# Side-chain changes in a minibinder against a clam collagen alpha-2(VIII) chain-like protein

The target was a collagen alpha-2(VIII) chain-like protein from Ruditapes philippinarum, possibly a single domain of it: MHFECFSSICTCHILIFEKTFTNEGTGYDTSTGLFTAPVGGLYQFVIHTCAYKGKHSYLGLVLEGNVIAADANYGDESYGCNNFGAIVRVKSGSKIWVKSTSSGSNRQLYQSGYRFNTFSGLLVNN

The starting design was a 64-residue minibinder: MITMTVTPDDDDSITLTLRNDKGNEETARIKGKKTDEEDTYFFKGKDSLRRIRSLRRRFRRRFQ

The predicted pose of the binder on its target:
């Protein structure tokens, strides 16, 4: 399965993670790419992505429109994989998502049976 | 109930503490930093993620 993130004139900023492994509380909507926090509390979010060989990715973790964490990942002779995240206090009903913070023909993610692009969230305490 | 607290150590590290209602706790120090946003802590990299996972595993094993 291939996850394509951007073209040079992409109007879609939100990365959609189409398949869930777990979705307790049903906060993640695979049609929109939004996580809606079902309860308020301290959350851990982790973003794991792989840049396509010779391409880059510039991603941001967004809380209610504000980028609260961001990372650049550079592919080289092989597919570069990286992760970043945040531990953050979130109010009930808040929206959290992952976006690309840049576009261009040299931005591309890679996904295969060996490398998954994932977005995860965990309520660590209320 | 298990709670996590985050304590910034310096510009490059944060300490995560898991604690239960009985006062048992485990800690991990990871590469990360407090951001300008309230109650927001950034972390990056395989080593940091591995340490978070190890912290949770050690806590479950010892105090479950």
């Amino acid at each position: 399965m291939h996850f394509e993130c951007f073209s040079s004139i992409c109007t879609c900023h939100i990365l959609i993670f189409e398949k869930t492994f777990t979705n307790e509380g049903t906060g993640y909507d695979t049609s929109t790419g939004l996580f809606t926090a079902p309860v308020g509390g301290l959350y851990q979010f982790v973003i794991h992505t792989c840049a396509y060989k010779g391409k880059h990715s510039y991603l941001g973790l967004v809380l209610e429109g504000n980028v609260i964490a961001a990372d650049a990942n550079y592919g080289d002779e092989s597919y570069g994989c990286n992760n970043f995240g945040a531990i953050v206090r979130v109010k009930s009903g808040s929206k959290i998502w992952v976006k690309s913070t840049s576009s261009g023909s040299n931005r591309q993610l890679y996904q295969s049976g060996y490398r998954f692009n994932t977005f995860s969230g965990l309520l660590v305490n209320n | 109930m298990i709670t996590m607290t985050v304590t910034p150590d310096d510009d490059d590290s944060i300490t995560l503490t898991l604690r239960n209602d009985k006062g048992n706790e485990e800690t991990a120090r990871i590469k990360g930093k407090k951001t300008d946003e309230e109650d927001t802590y950034f972390f990056k990299g395989k080593d940091s993620l591995r340490r978070i996972r190890s912290l949770r595993r050690r806590f479950r094993r010892r105090f479950q």

The site lay on the target's strands, around the stretch from Asn83 to Arg89. The binder's fourth strand paired with this stretch through backbone hydrogen bonds, while its first two strands and its helix touched the surrounding surface. All structures and binding outcomes here were computed, not measured. Each change was made on the best design so far, called the parent sequence, and compared with it.

## 1. Phe43Trp

Phe43Trp had a favorable predicted effect on binding. In the binder's fourth strand, Phe43 had packed against target Gln44, Val46 and Gly85 through Ile87. Tryptophan kept the backbone bond to Gly85, traded Gln44 and Ile87 for Asn83 and Phe84, and hydrogen-bonded to the backbone of target Phe45.

The indole NH, which phenylalanine lacks, probably helped anchor the larger ring. The change was carried forward, although binder Lys44 lost its salt bridge to target Asp71 and binder Phe42 slipped off target Phe84 in this model.

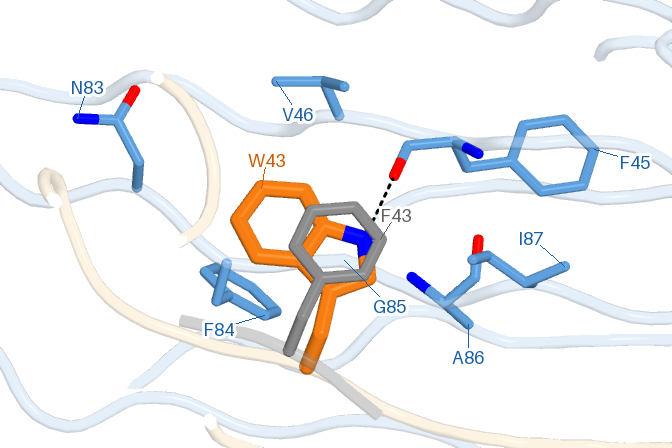
Phe43Trp beside target Phe45, Val46 and Asn83 through Ile87, with the old side chain gray, the new one orange and target residues blue. Each close-up shows one of several predicted models, with close polar atoms joined by dashes; the description keeps to bonds found in a majority of the models.

## 2. Tyr41Met

The Tyr41Met substitution sharply reduced predicted affinity. Methionine preserved this fourth-strand position's backbone bond to target Ile87 and added packing against it. Nearby contacts rearranged, however: binder Met4 gained contact with Ile87, while binder Val6 and Leu16 lost theirs. Tyrosine may have helped organize these side chains.

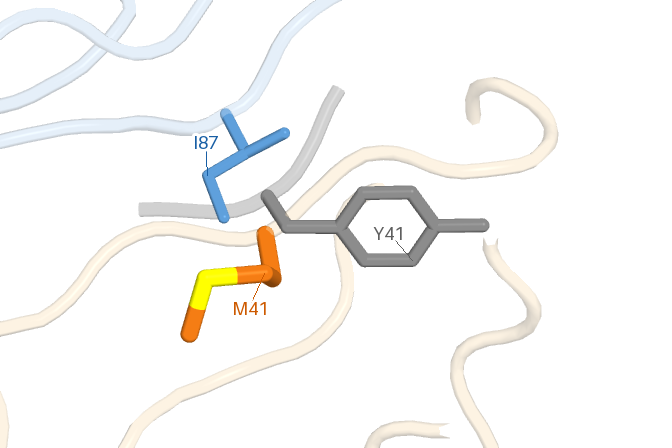
Tyr41Met beside target Ile87.

## 3. Tyr41Phe

Binding after Tyr41Phe was predicted to be much weaker, and the binder could not be placed with confidence. Only a hydroxyl had been removed, and tyrosine's contact with target Ile87 had been through the backbone. Since methionine also lacks that hydroxyl, it may have mattered within the binder, but the interface contacts did not explain the loss.

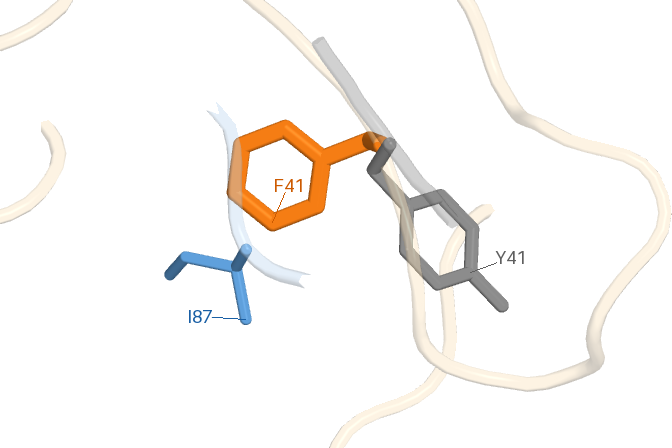
Tyr41Phe near target Ile87.

## 4. Thr35Gln

When Thr35Gln was modeled, the complex was stabilized. Thr35, in a binder loop, had only grazed target Ile68, whereas glutamine hydrogen-bonded to its backbone. The longer side chain presumably brought an amide donor within reach of the carbonyl. Gln35 joined the parent sequence.

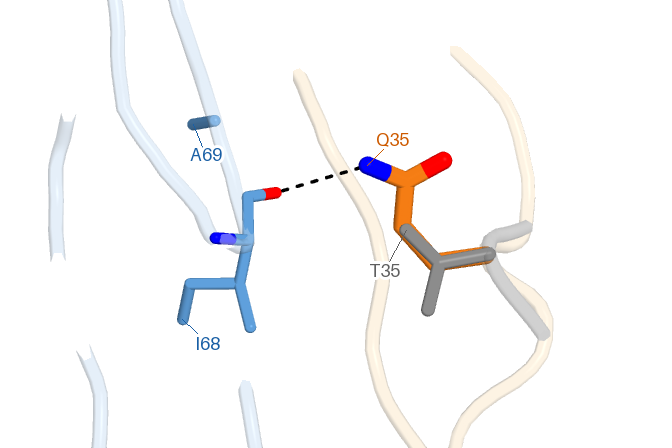
Thr35Gln beside target Ile68 and Ala69.

## 5. Gln35Phe

The complex bearing Gln35Phe was predicted to be far looser than the parent's, and no reliable binding arrangement emerged. A phenyl ring cannot replace glutamine's hydrogen bond to the target Ile68 backbone, and the nearby hydrophobic side chains apparently offered no compensation.

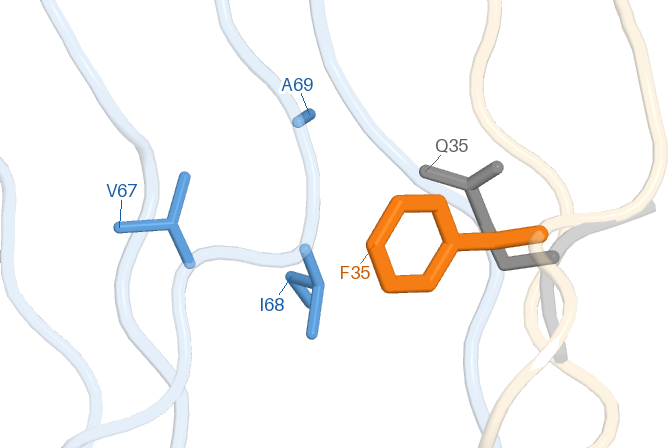
Gln35Phe near target Val67, Ile68 and Ala69.

## 6. Glu37Asp

Here Glu37Asp lowered predicted binding substantially. Glu37, in the same binder loop, had brushed target Asn66 and Ile68, while aspartate made no consistent contact. Losing so light a touch hardly explained the drop. Holding the charge closer to the backbone may have disturbed the loop.

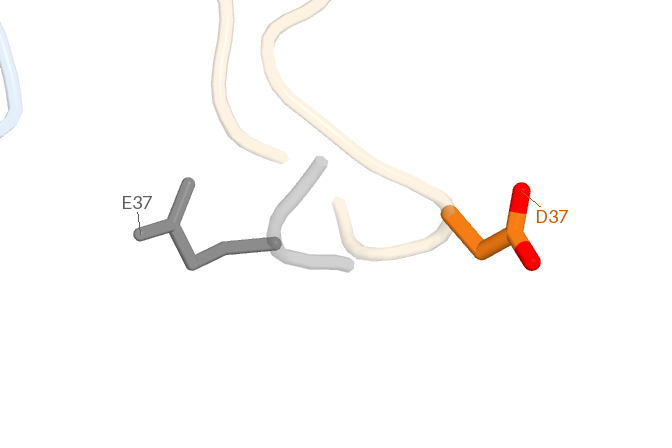
Glu37Asp, with the old binder laid onto the new pose and no target residue close enough to draw.

## 7. Leu16Gly

Leu16Gly had a strongly unfavorable predicted effect, leaving the binder's placement uncertain. Leu16 had packed against target Ile87 from the binder's second strand. Glycine removes that hydrophobic surface and tends to destabilize strands, so both interface and fold may have suffered.

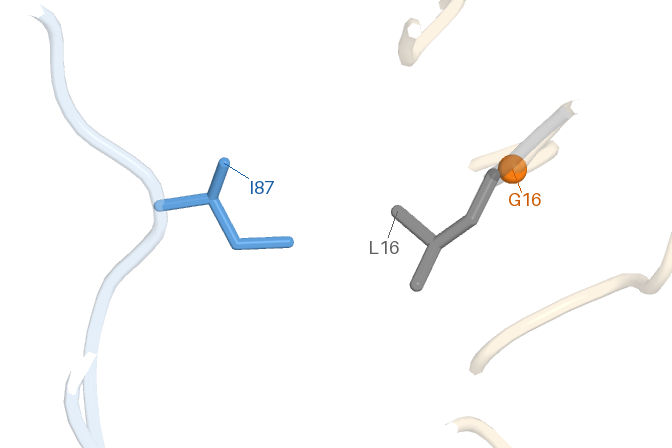
Leu16Gly near target Ile87, with the variant laid onto the earlier design's pose.

## 8. Asp39Glu

The Asp39Glu substitution enhanced predicted affinity. In the loop leading into the binder's fourth strand, both residues made a backbone hydrogen bond, packing contact and a salt bridge with target Arg89. The contacts therefore did not account for the gain, though the extra methylene may have allowed a less strained salt bridge. Glu39 was kept.

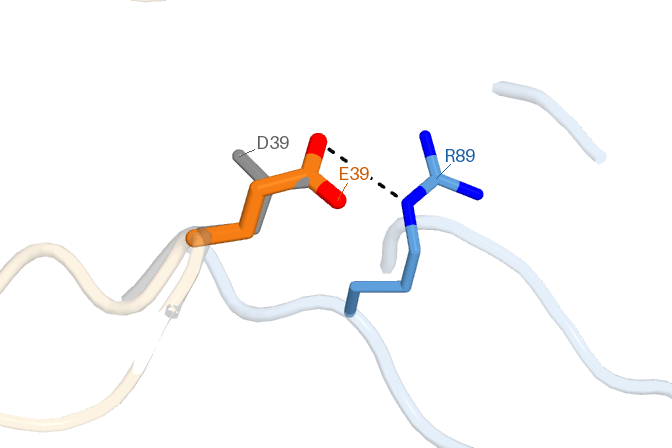
Asp39Glu beside target Arg89.

## 9. Gly45Asp

Modeled binding fell steeply after Gly45Asp. Just beyond the binder's fourth strand, Gly45 had made a backbone hydrogen bond with target Asn83, which aspartate only skimmed. Binder Met4 and Val6 also left target Ile87, and binder Phe42 exchanged target Ala69 for Ala86. Glycine probably allowed a close approach or backbone conformation that aspartate could not.

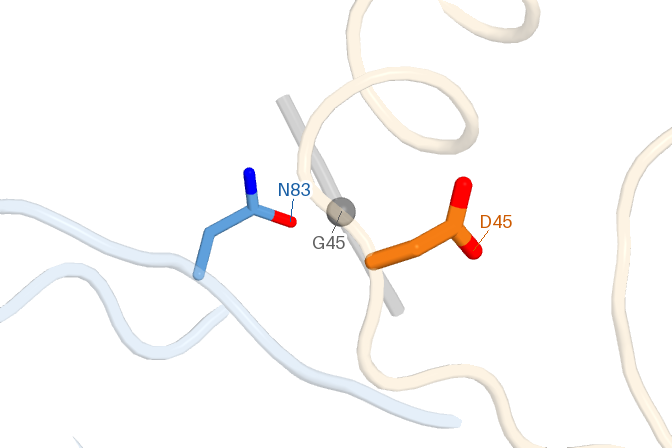
Gly45Asp beside target Asn83.

## 10. Glu37Gln

When Glu37Gln was modeled, the complex was essentially unaffected, and the parent sequence stayed as it was. Glutamine touched target Asn66 and Ile68 as lightly as glutamate had. Together with the aspartate result, this suggested that length mattered more than charge at this loop position.

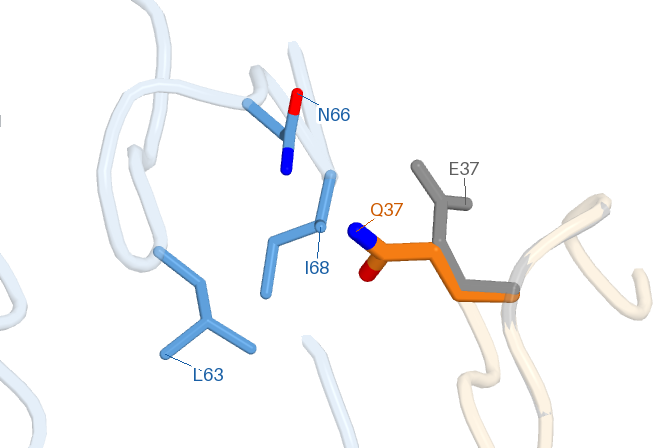
Glu37Gln near target Leu63, Asn66 and Ile68.

## 11. Val6Phe

With Val6Phe, the complex was expected to be much looser, and its geometry could not be settled. Val6, on the binder's first strand, had packed against target Ile87 along with binder Met4 and Leu16. An aromatic ring was probably too bulky for that cluster.

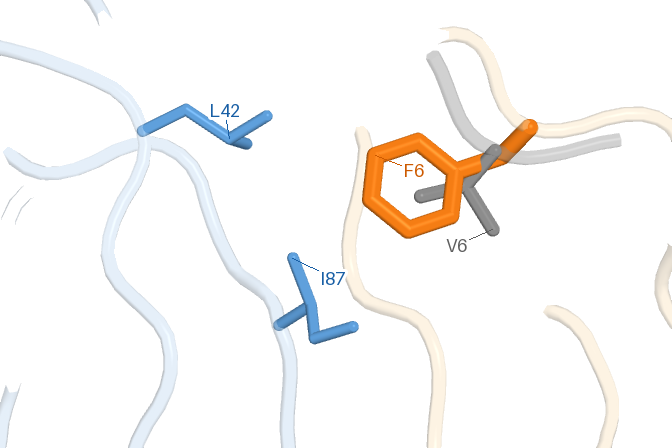
Val6Phe near target Leu42 and Ile87.

## 12. Glu39Tyr

Here Glu39Tyr greatly lowered predicted binding, with no dependable docking arrangement. Glutamate had paired its negative charge with target Arg89. Tyrosine can stack against arginine but cannot form that salt bridge, which likely contributed to the loss.

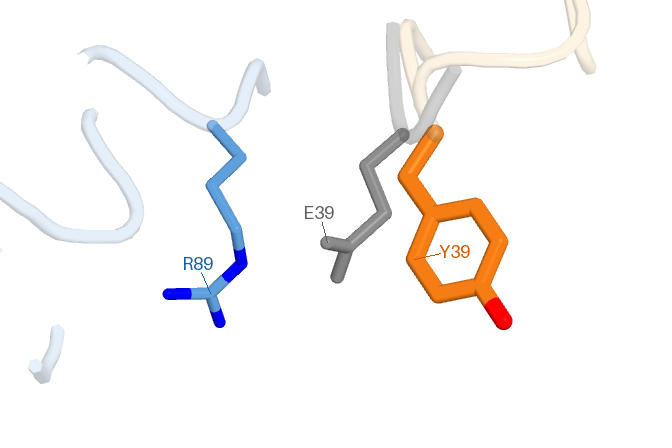
Glu39Tyr near target Arg89.

## 13. Phe42His

The computed effect of Phe42His was strongly unfavorable. In the parent sequence, this fourth-strand residue packed against target Ala69 and was again in contact with target Phe84. Histidine retained only Ala69. Its smaller, more polar ring was presumably a poor match for this hydrophobic patch.

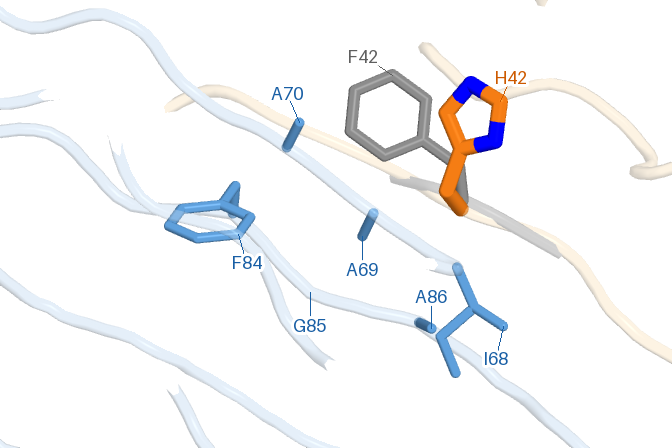
Phe42His with target Ile68 through Ala70 and Phe84 through Ala86.

## 14. Glu39Gln

The Glu39Gln substitution markedly reduced predicted affinity. Glutamine kept the backbone bond and packing with target Arg89, but an ordinary hydrogen bond replaced the salt bridge, and binder Val6 lost contact with target Ile87. Since the two side chains are nearly the same shape, this pointed to charge as the important feature, consistent with the tyrosine result.

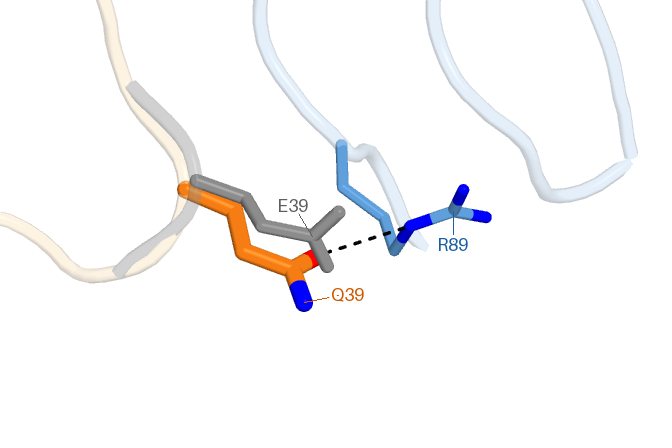
Glu39Gln beside target Arg89.

## 15. Arg56Lys

Predicted binding after Arg56Lys was about the same, and the change was not carried forward. From the binder's helix, Arg56 had hydrogen-bonded to target Gln44 and packed against target Leu122. Lysine kept only the hydrogen bond, suggesting that the Leu122 contact contributed little.

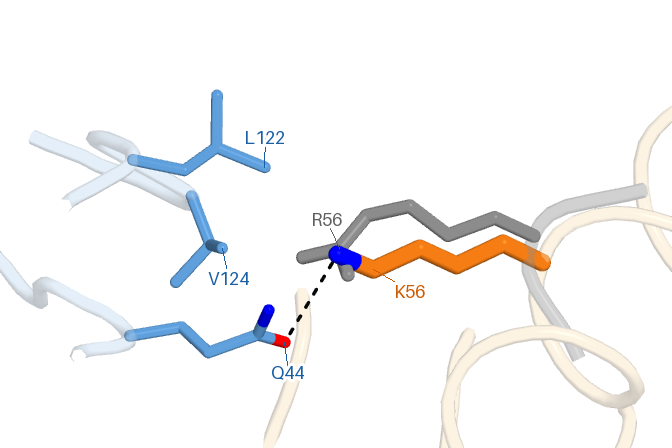
Arg56Lys near target Gln44, Leu122 and Val124.

## 16. Gly23Asp

When Gly23Asp was modeled, the complex was severely destabilized and the binder had no well-defined position on the target. Gly23, in the binder's third strand, had made no lasting target contact, so the interface offered no explanation. The binder's own fold may have depended on glycine there.

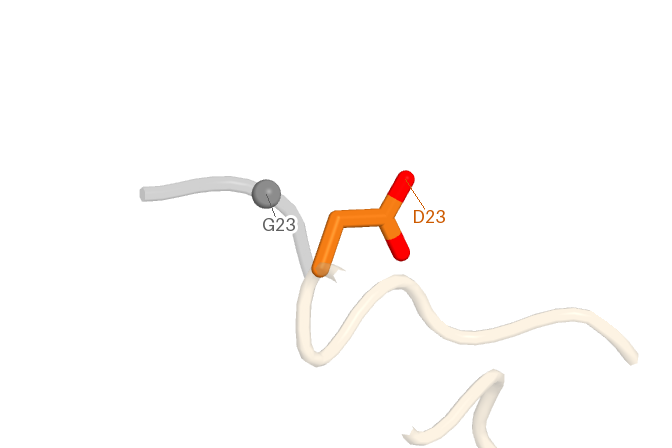
Gly23Asp, with the variant laid onto the earlier design's pose and no target residue close enough to draw.

## 17. Gln35Glu

The complex bearing Gln35Glu was predicted to be far looser than the parent's. Glutamate lost the hydrogen bond to the target Ile68 backbone and scarcely touched that residue, while binder Phe42 lost contact with target Phe84. A carboxylate has the reach of glutamine's amide but cannot donate to a carbonyl, which plausibly explained the difference.

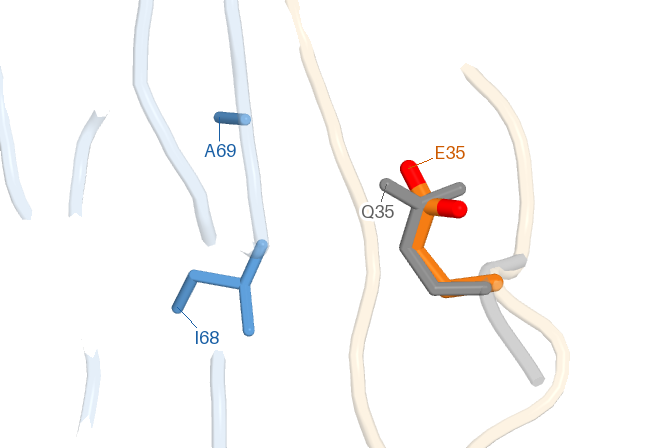
Gln35Glu beside target Ile68 and Ala69.

## 18. Gln35Met

Here Gln35Met lowered predicted binding heavily, and the binder could not be positioned reliably. Methionine is about as long as glutamine but has no side-chain donor for the target Ile68 backbone. As with phenylalanine and glutamate, the missing donor was a likely cause.

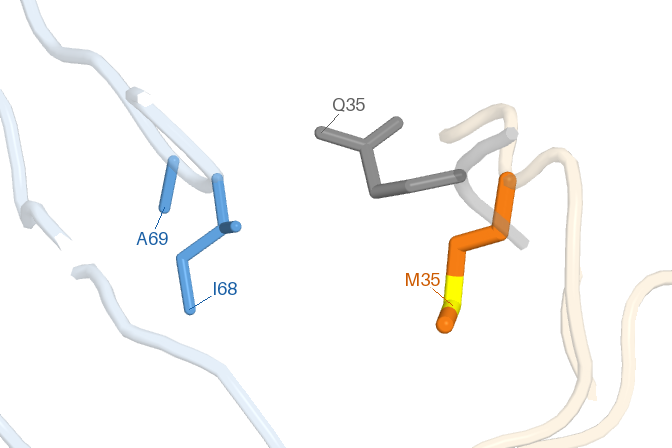
Gln35Met near target Ile68 and Ala69, with the variant laid onto the earlier design's pose.

## What this target wants from a binder

The best design combined Phe43Trp, Thr35Gln and Asp39Glu. It was predicted to bind far better than the starting design, and its interface was modeled with confidence.

Final sequence: MITMTVTPDDDDSITLTLRNDKGNEETARIKGKKQDEEETYFWKGKDSLRRIRSLRRRFRRRFQ

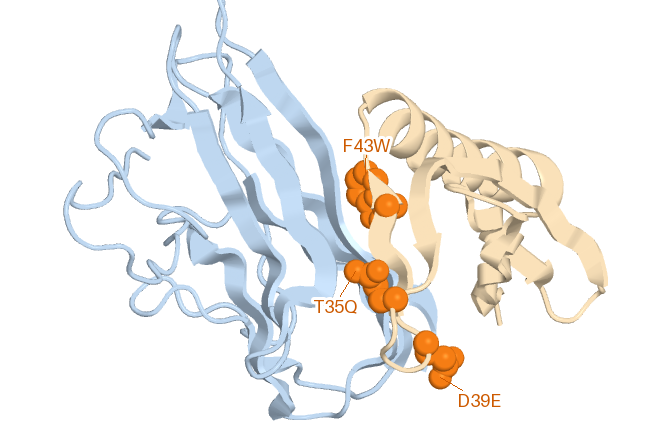
The whole final complex, with the target pale blue, the binder pale orange and the side chains that differ from the start as orange spheres.

The predictions favored a binder that pairs with the target's strand, with binder Glu39, Tyr41, Trp43 and Gly45 making backbone bonds to target Arg89, Ile87, Gly85 and Asn83, respectively. Along that strand, they favored tryptophan at binder position 43, where it could both pack and bond to the target Phe45 backbone, and phenylalanine at 42 against target Ala69 and Phe84. Target Ile87 was well served by aliphatic side chains from binder Met4, Val6 and Leu16.

Among the binder's polar positions, the models preferred an acid at 39 facing target Arg89, with glutamate ahead of aspartate, and glutamine at 35 as a donor to the target Ile68 backbone. Position 37 accepted glutamate or glutamine, and 56 accepted arginine or lysine.

The predictions argued against removing the charge at binder position 39 or the donor at 35, shortening 37, putting a bulky ring at 6, stripping the side chain from 16, or placing histidine at 42. They also favored leaving binder Tyr41, Gly23 and Gly45 alone, even though none contacted the target through a side chain.